# Designing a minibinder for the mercuric resistance operon regulatory protein

The target is the mercuric resistance operon regulatory protein from Gammaproteobacteria.

Target sequence: MHYTISEAGRRAGCPAVTIRYYERIGLLPQPARGTNGYRYYTGADVERLAFVVRARELGFGLSDIGELLALAAHHDQPCQAVDEKIAGQLAAVRERIEQLTALQARLERLQAACNGRHPIDQCGILAALSPEATTAGQ

Starting binder: GDDRIRQKIEDFRKFVDFLLEEVEEDPDDPEQIREAQQALMSRAREIKANFGGSEKAKRMLRALAKSPEFQKLVKKLSPDDDDEFKEFFKDFLQ

In silico complex, binder last:
């Protein structure tokens, strides 16, 4: 079964322009062409593209995805390199969770600090955000 | 941390250059324009979702948004005023 670029893109969840970009930068091999000159893609090509799409969804950069594809082509290689890529991405996700958690706590404290009906010049939230308040606290 | 932000934004910059080249080769194909619009917005959303809290990423995204290549691309992809695509990227600097 052979697919056009549009059909391959729909099956893999990837716009055709992005497939062409991946081919341009060497992330994907150049596709075969039919006698009509159009690109065509096999089921194996669609599977490779879907792999790239899923890896991007997990937050891997294109360089890492290229390395993962190369590792997958050599099924007798040890999985340590894959484990290292996953560990790196997990660390990045944990860091982002910590940042968002800290932001949530900061906003909750600000919300608690100003819970009345006051004139705007007496609002604790706006005072806490003022540059003079930050400077004075030092 | 910083290397991942820098790498993601450089990949986005390369994608902008690629799209500009593609659009200039066939500037009047409305389906290619819509596809390019969606691909560009999807990439921008991904970066903001991953790095939206980083002041370094915000500075790098603002610099990219001001680049001649990016502004030329947005103008070519949205010749009409005030469409959804232009409104999305007006907020890109926020």
């Amino acid at each position: 079964m052979h697919y056009t670029i549009s059909e391959a893109g729909r099956r893999a969840g990837c716009p055709a322009v992005t497939i062409r970009y991946y081919e341009r930068i060497g992330l994907l091999p150049q596709p075969a062409r039919g006698t009509n000159g159009y690109r065509y893609y096999t089921g194996a090509d669609v599977e490779r593209l879907a792999f790239v799409v899923r890896a991007r969804e997990l937050g891997f950069g294109l360089s890492d995805i290229g390395e993962l594809l190369a590792l997958a082509a050599h099924h007798d290689q040890p999985c340590q390199a894959v484990d290292e890529k996953i560990a790196g991405q997990l660390a990045a996700v944990r860091e982002r969770i910590e940042q968002l958690t800290a932001l949530q706590a900061r906003l909750e404290r600000l919300q608690a600090a100003c819970n009345g009906r006051h004139p705007i010049d007496q609002c604790g939230i706006l005072a806490a955000l003022s540059p003079e308040a930050t400077t004075a606290g030092q | 941390g910083d290397d991942r932000i820098r790498q993601k934004i450089e990949d986005f910059r390369k994608f902008v250059d690629f799209l500009l080249e593609e659009v200039e080769e066939d500037p009047d194909d409305p389906e290619q324009i819509r596809e390019a619009q969606q691909a560009l917005m999807s990439r921008a959303r991904e970066i903001k979702a991953n790095f939206g809290g980083s002041e370094k990423a915000k500075r790098m995204l603002r610099a990219l948004a001001k680049s001649p290549e990016f502004q030329k691309l947005v103008k070519k992809l949205s010749p009409d005023d005030d469409d959804e695509f232009k409104e999305f990227f007006k907020d890109f600097l926020q």

All structures and binding effects here are computed rather than measured, so they may be mistaken.

## The binder helices facing target P15 and R56

Problem: What happens when the binder takes F15D and E21M in helix 1, plus E35K and E46R in helix 2?

Solution: Predicted affinity falls sharply, so the starting design remains the incumbent. Originally, F15 rests against target Y21, E35 hydrogen-bonds to the backbone of target A16 and V17, and E21 and E46 pair with target R24 and R56. The variant cannot be placed reliably, and no single mutation can be blamed.

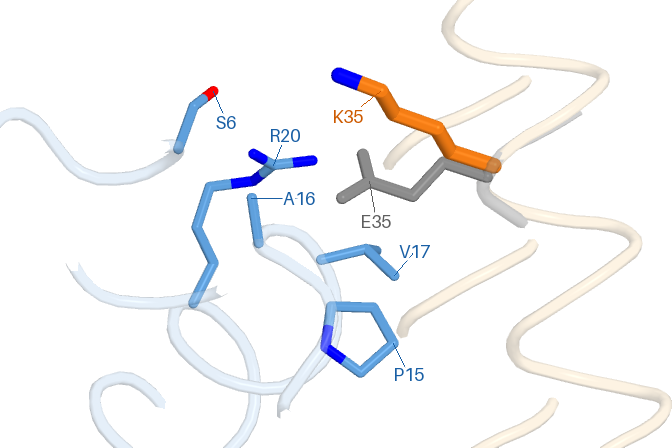
E35K overlaid on the earlier pose near target P15, A16 and V17, with the old side chain gray, the new orange and target residues blue. The close-ups each come from a single predicted structure, whose polar contacts are dashed; a bond that most other predictions lack is treated as absent in the text.

Problem: What do E35D and S42I do in helix 2?

Solution: Computed binding goes up, and both mutations are carried forward. The shorter D35 keeps the hydrogen bonds to target A16 and V17, where exposed backbone amides at the start of a helix suit an acid. I42 reaches target P15, whereas serine had no stable partner. Binder Q38 also settles against that proline, and F18 and E22 against target V17, suggesting a snugger fit overall.

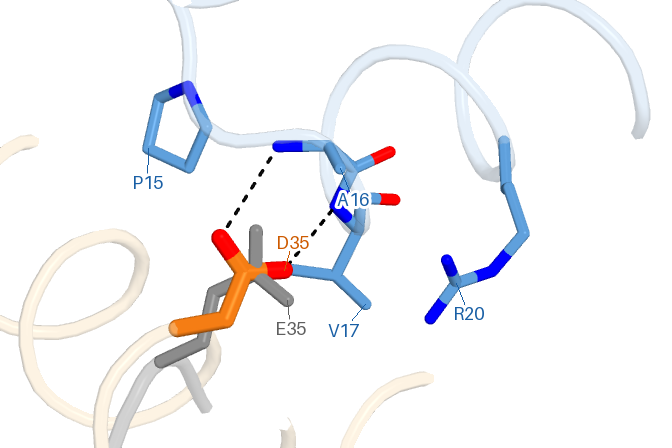
E35D beside target P15, A16, V17 and R20.

Problem: How does helix 2 respond to Q38E, R43E, E46L and N50Q?

Solution: The modelled interaction gets stronger, making this variant the incumbent. R43E replaces a positive charge beside target R56 with a salt bridge, while L46 gives up its predecessor's bridge but still lies against that arginine. Q50 makes fuller contact with target G59, and E38 stays on target P15. Relief of repulsion is a plausible cause, though it is not isolated.

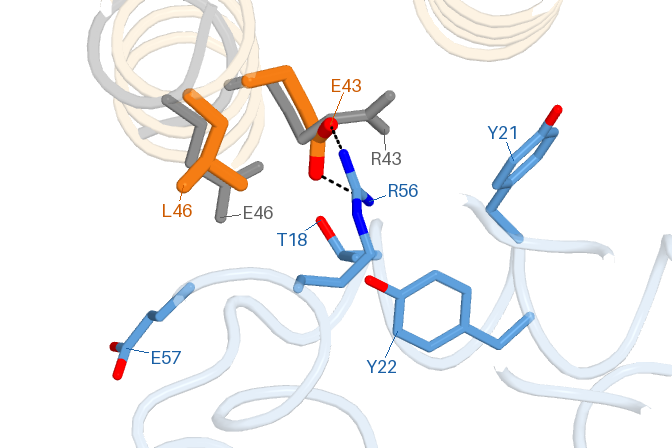
R43E and E46L with target Y22, R56 and E57.

Problem: What follows from R4I in helix 1 and L46P in helix 2?

Solution: The variant scores far below the incumbent. Binder position 4 has no lasting contact either way, but P46 lets go of target R56. D35 loses its hydrogen bond to target A16 and Q50 leaves target G59, although E43 gains a bond to target Y22. Proline probably distorts the helix that carries these contacts.

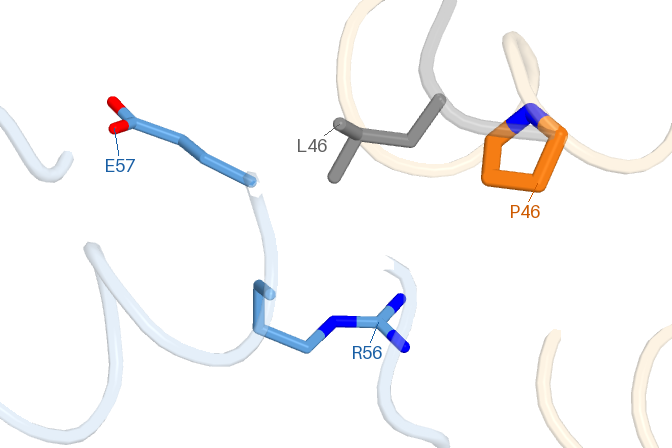
L46P near target R56 and E57.

## Around target V17, Y21 and G59

Problem: How do F18M and E21Y fare in helix 1?

Solution: Predicted affinity falls, and the pair is dropped. The F18 ring spans target V17, R20, Y21 and R24, but methionine reaches only the valine and tyrosine. Binder Y21 merely grazes target R24, where glutamate formed a salt bridge. Either loss could contribute.

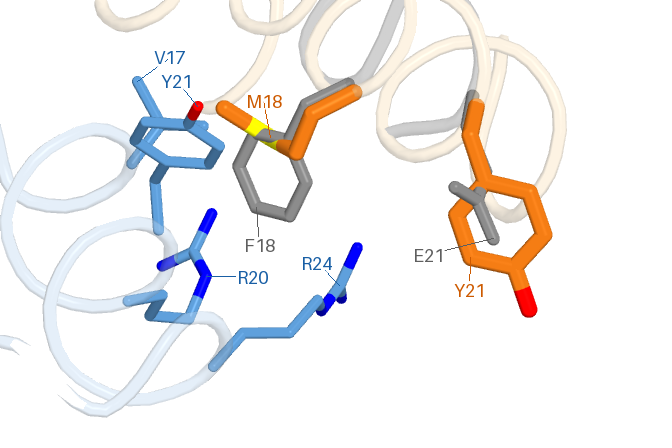
F18M and E21Y with target V17, R20, Y21 and R24.

Problem: What if helix 2 carries A39L and E43I?

Solution: Computed binding goes down steeply. The binder shifts: A39 sat against target P15, whereas L39 meets target V17, T18 and Y21. I43 also touches that tyrosine, and the bridge to target R56 is gone. Binder K8, D11 and L19 lose their contacts too. Leucine may be too bulky for the original fit, with the missing charge adding to the cost.

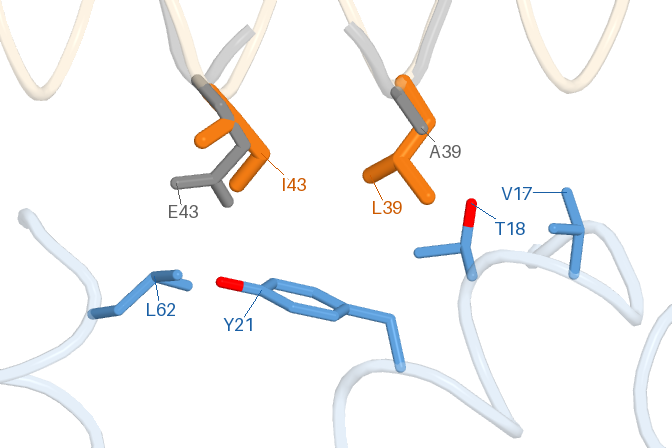
A39L and E43I near target V17, T18 and Y21, with the old binder overlaid on the new pose.

Problem: Do K8M in helix 1 and A36G in helix 2 change anything?

Solution: Predicted affinity hardly moves, and the incumbent stays. Methionine gives up K8's hydrogen bond to the backbone of target G59, while binder residue 36 only brushes target V17 in either form. That hydrogen bond appears dispensable.

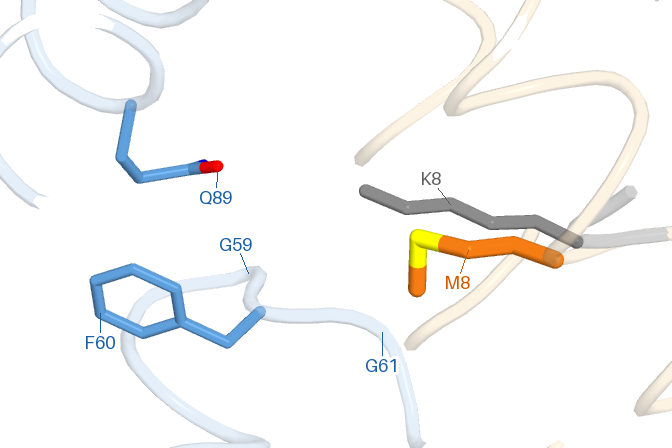
K8M beside target G59, F60, G61 and Q89.

Problem: What comes of E22L in helix 1 with A39K, I42M and E43D in helix 2?

Solution: The modelled interaction gets much weaker, and no dependable pose emerges. Leucine cannot keep E22's salt bridge to target R20. Lysine and methionine may fit poorly where A39 and I42 meet target P15, and aspartate may be too short to reach target R56.

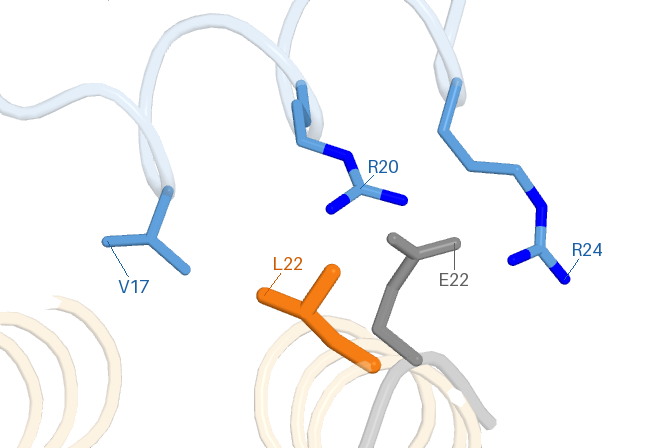
E22L with target V17, R20 and R24.

Problem: What about D11E and F15M in helix 1, A36V in helix 2 and K76L in helix 4?

Solution: The variant scores about level with the incumbent and is not adopted. E11 adds a backbone hydrogen bond to target L62, M15 keeps phenylalanine's contacts with target T18 and Y21, and V36 presses on target V17. Binder residue 76 remains uninvolved. The gains may be offset by F18 leaving target V17 and K8 approaching the like charge of target R56.

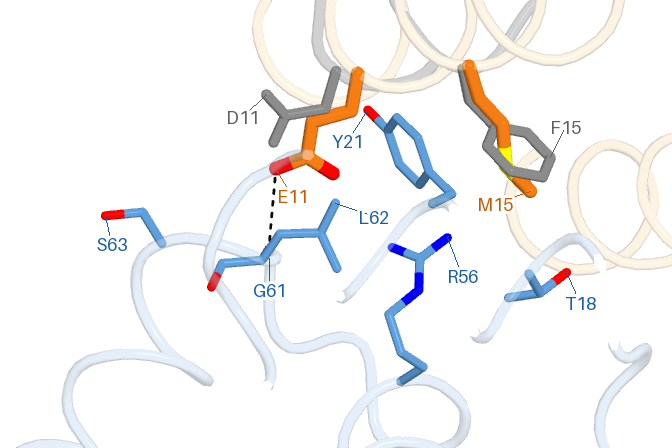
D11E and F15M with target T18, Y21, G61 and L62.

## Target R56 and the stretch from P15 to Y21

Problem: How does the binder fare with L19F in helix 1 and E43R in helix 2?

Solution: The pair is predicted to diminish binding greatly. In the incumbent, L19 touches target V17 and E43 pairs with target R56. The variant's position is uncertain, but facing one arginine with another is a likely penalty, and the larger ring may add to it.

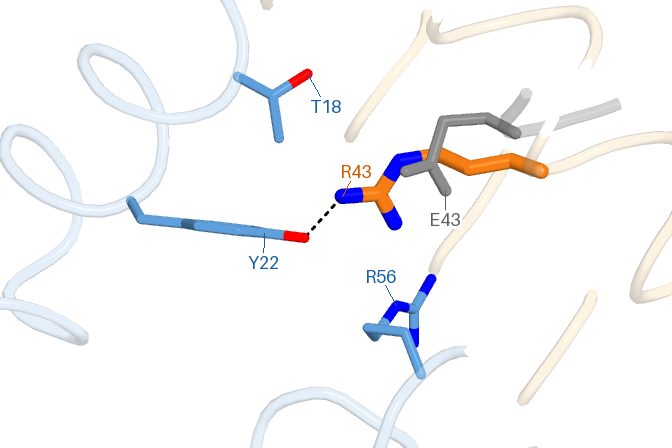
E43R near target T18, Y22 and R56.

Problem: What if E43R comes instead with E22Q in helix 1, E38Q in helix 2 and G53M in a loop?

Solution: Predicted affinity again falls a long way. This time R43 is modelled right against target R56, positive beside positive. Q22 holds target R20 by a hydrogen bond in place of a salt bridge, Q38 stays on target P15, and M53 gains contact with target R96. The charge reversal shared with the previous variant is the leading suspect.

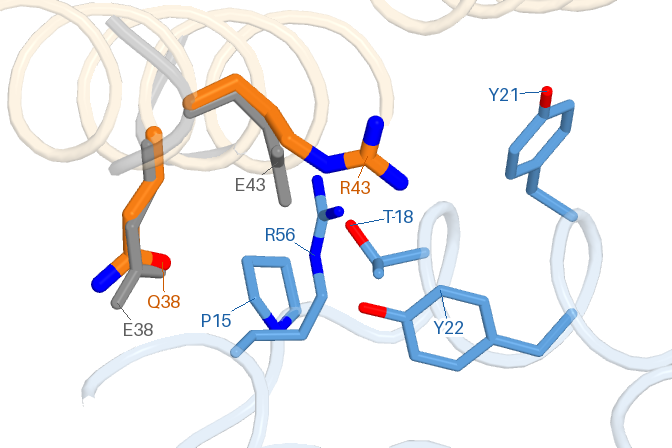
E43R and E38Q with target P15, Y22 and R56.

Problem: What do E38A, A39M, E43V and L46E do together in helix 2?

Solution: Computed binding drops heavily, leaving no trustworthy pose. The first two mutations alter residues lying on target P15, and the others move the acid facing target R56 from binder position 43 to 46. The starting design had an acid there, yet restoring it evidently cannot make up for the other changes.

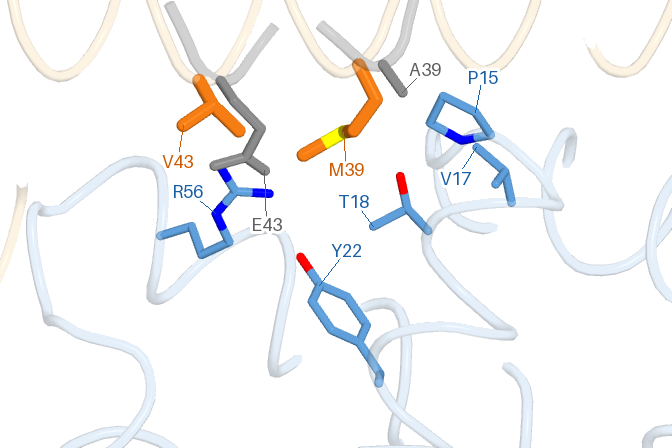
A39M and E43V near target P15, T18 and R56.

Problem: And D35M with A39L, on the same helix?

Solution: This variant scores far below the incumbent, with its placement unresolved. Methionine cannot reproduce aspartate's hydrogen bonds to the backbone of target A16 and V17, and leucine adds bulk where alanine meets target P15. Both are plausible costs.

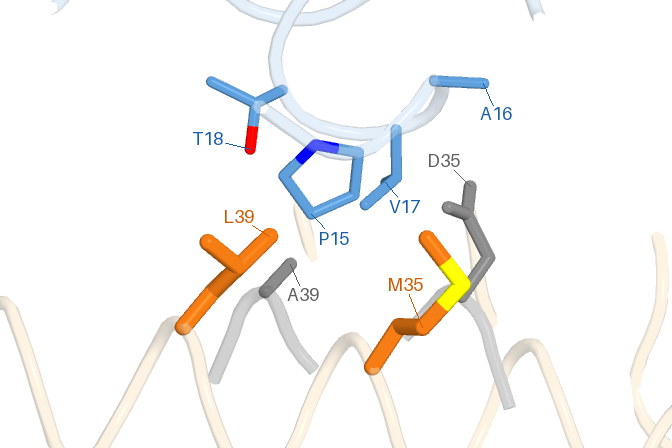
D35M and A39L beside target P15, A16, V17 and T18.

Problem: Where do R4I and F15S in helix 1, with E38D and A39R in helix 2, leave the design?

Solution: The modelled interaction becomes far weaker, and the binder finds no convincing position. R4 had no regular partner to lose. Serine, however, removes the ring covering target T18 and Y21, while binder residues 38 and 39 both change beside target P15. Lost hydrophobic surface and crowding by arginine could each matter.

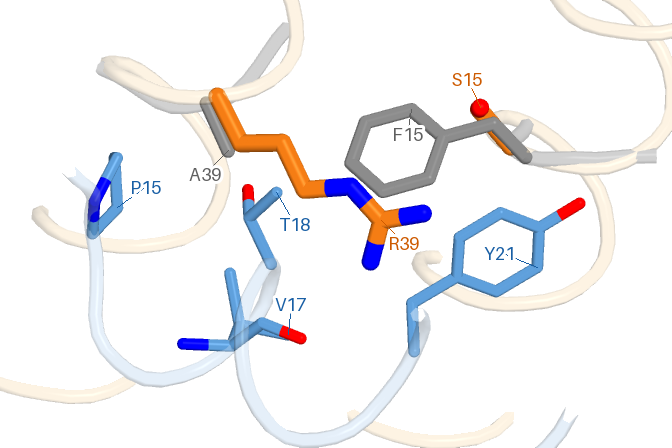
A39R and F15S overlaid on the earlier pose, near target P15, T18 and Y21.

## Target R20, R24 and the surrounding surface

Problem: What is the effect of E21Q in helix 1 and A49R in helix 2?

Solution: Computed binding holds about steady, and neither mutation is kept. Q21 loses the salt bridge to target R24. R49 hydrogen-bonds to the backbone of target E57, whereas alanine only skimmed target R96. Either the changes cancel or neither counts for much.

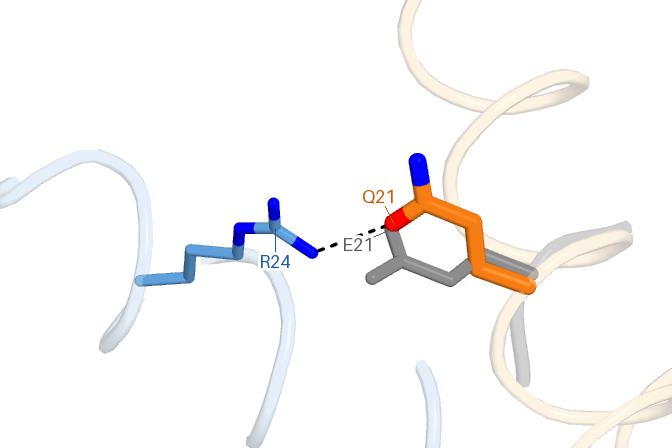
E21Q beside target R24.

Problem: How do L19R in helix 1 and A39P in helix 2 play out?

Solution: Predicted affinity falls drastically, with no reliable pose to inspect. Arginine puts a charge where leucine met the nonpolar target V17, and proline may bend helix 2 just where it passes target P15.

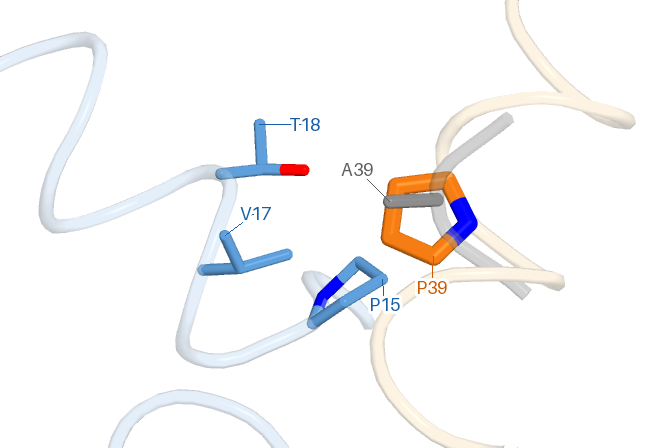
A39P overlaid on the earlier pose, near target P15, V17 and T18.

Problem: What happens with L19Y and E21R in helix 1?

Solution: The modelled interaction is essentially unchanged, so the incumbent stands. Y19 keeps leucine's contact with target V17 and adds a hydrogen bond to target T18, while F15 gains target Y22, R56 and L62. R21 swaps a salt bridge for a like charge near target R24. The gains may compensate, but that bridge again looks optional, which points to F18M as the likelier cost in the earlier pairing with E21Y.

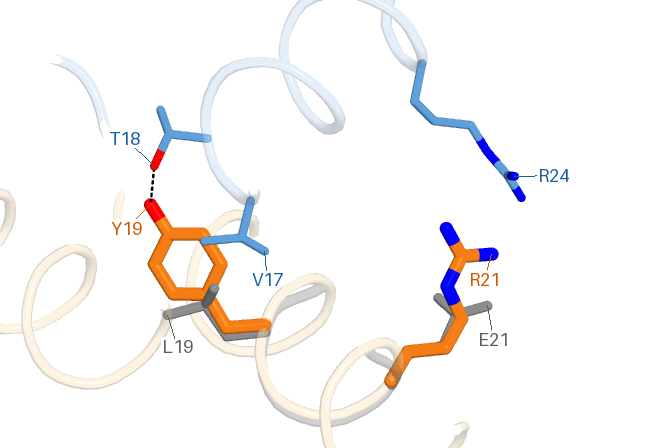
L19Y and E21R with target V17, T18 and R24.

Problem: What results from K8E and L19R in helix 1, L46V in helix 2 and G52A in a loop?

Solution: Together they are predicted to diminish binding severely. The incumbent's K8, L19 and L46 engage target G59, V17 and R56 respectively, and G52 scarcely reaches target R96. With no credible pose, contacts cannot settle the cause, though L19R has now accompanied a large loss twice.

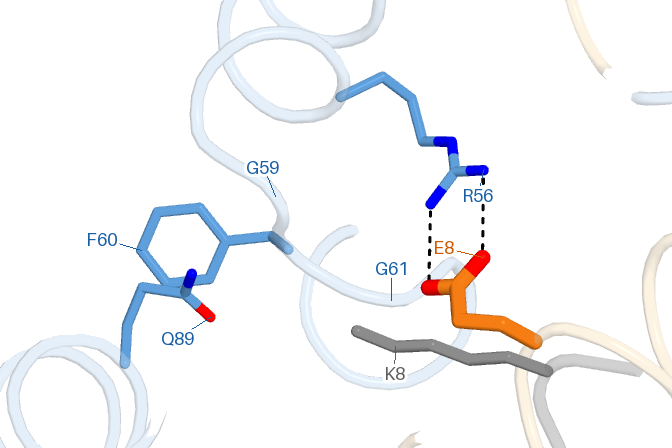
K8E near target R56, G59, F60 and G61.

Problem: What do E22S in helix 1 and E38K in helix 2 bring?

Solution: The variant scores roughly even with the incumbent, which is retained. Serine loses the salt bridge to target R20 and most of the contact with target V17, while lysine lies on target P15 as glutamate did. Neither acid seems essential.

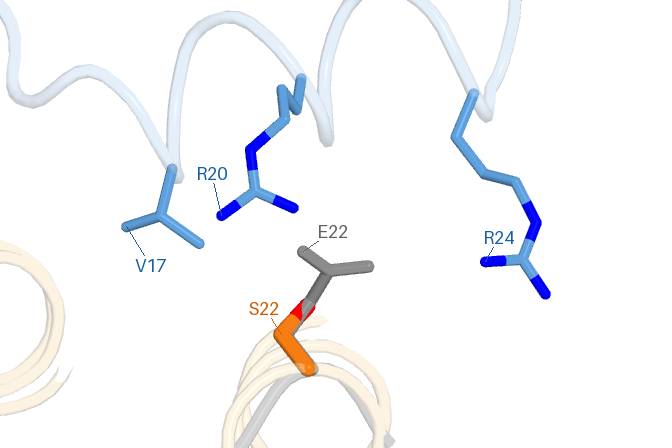
E22S with target V17, R20 and R24.

## The whole interface

The best design carries E35D, Q38E, S42I, R43E, E46L and N50Q, and its predicted affinity is far above that of the start.

Final binder: GDDRIRQKIEDFRKFVDFLLEEVEEDPDDPEQIRDAQEALMIEARLIKAQFGGSEKAKRMLRALAKSPEFQKLVKKLSPDDDDEFKEFFKDFLQ

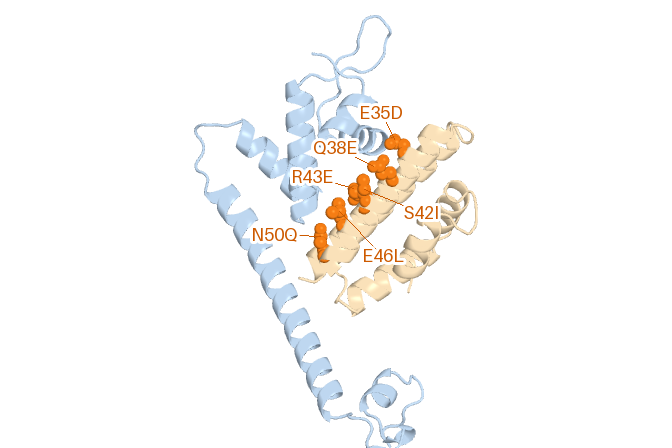
The final complex, with the target pale blue, the binder pale orange and side chains that differ from the start as orange spheres.

The predictions favor two well-placed acids on binder helix 2: D35 at the backbone of target A16 and V17, and E43 opposite target R56. Between them, they favor a small A39 and a hydrophobic I42 against target P15, followed by L46 along the target's arginine. Every variant that replaces A39 or E43 scores far lower, although each also carries other mutations.

On helix 1, the predictions favor hydrophobic side chains at 15, 18 and 19, covering target V17, T18 and Y21. Phenylalanine looks preferable at 18, while methionine at 15 and tyrosine at 19 are tolerated in the combinations tried. The charges at binder positions 8, 21, 22 and 38 appear more negotiable.

The changes to avoid, by these predictions, are a positive charge facing target R56, bulk at binder position 39, proline within helix 2, and charged or small polar residues in the hydrophobic patch of helix 1.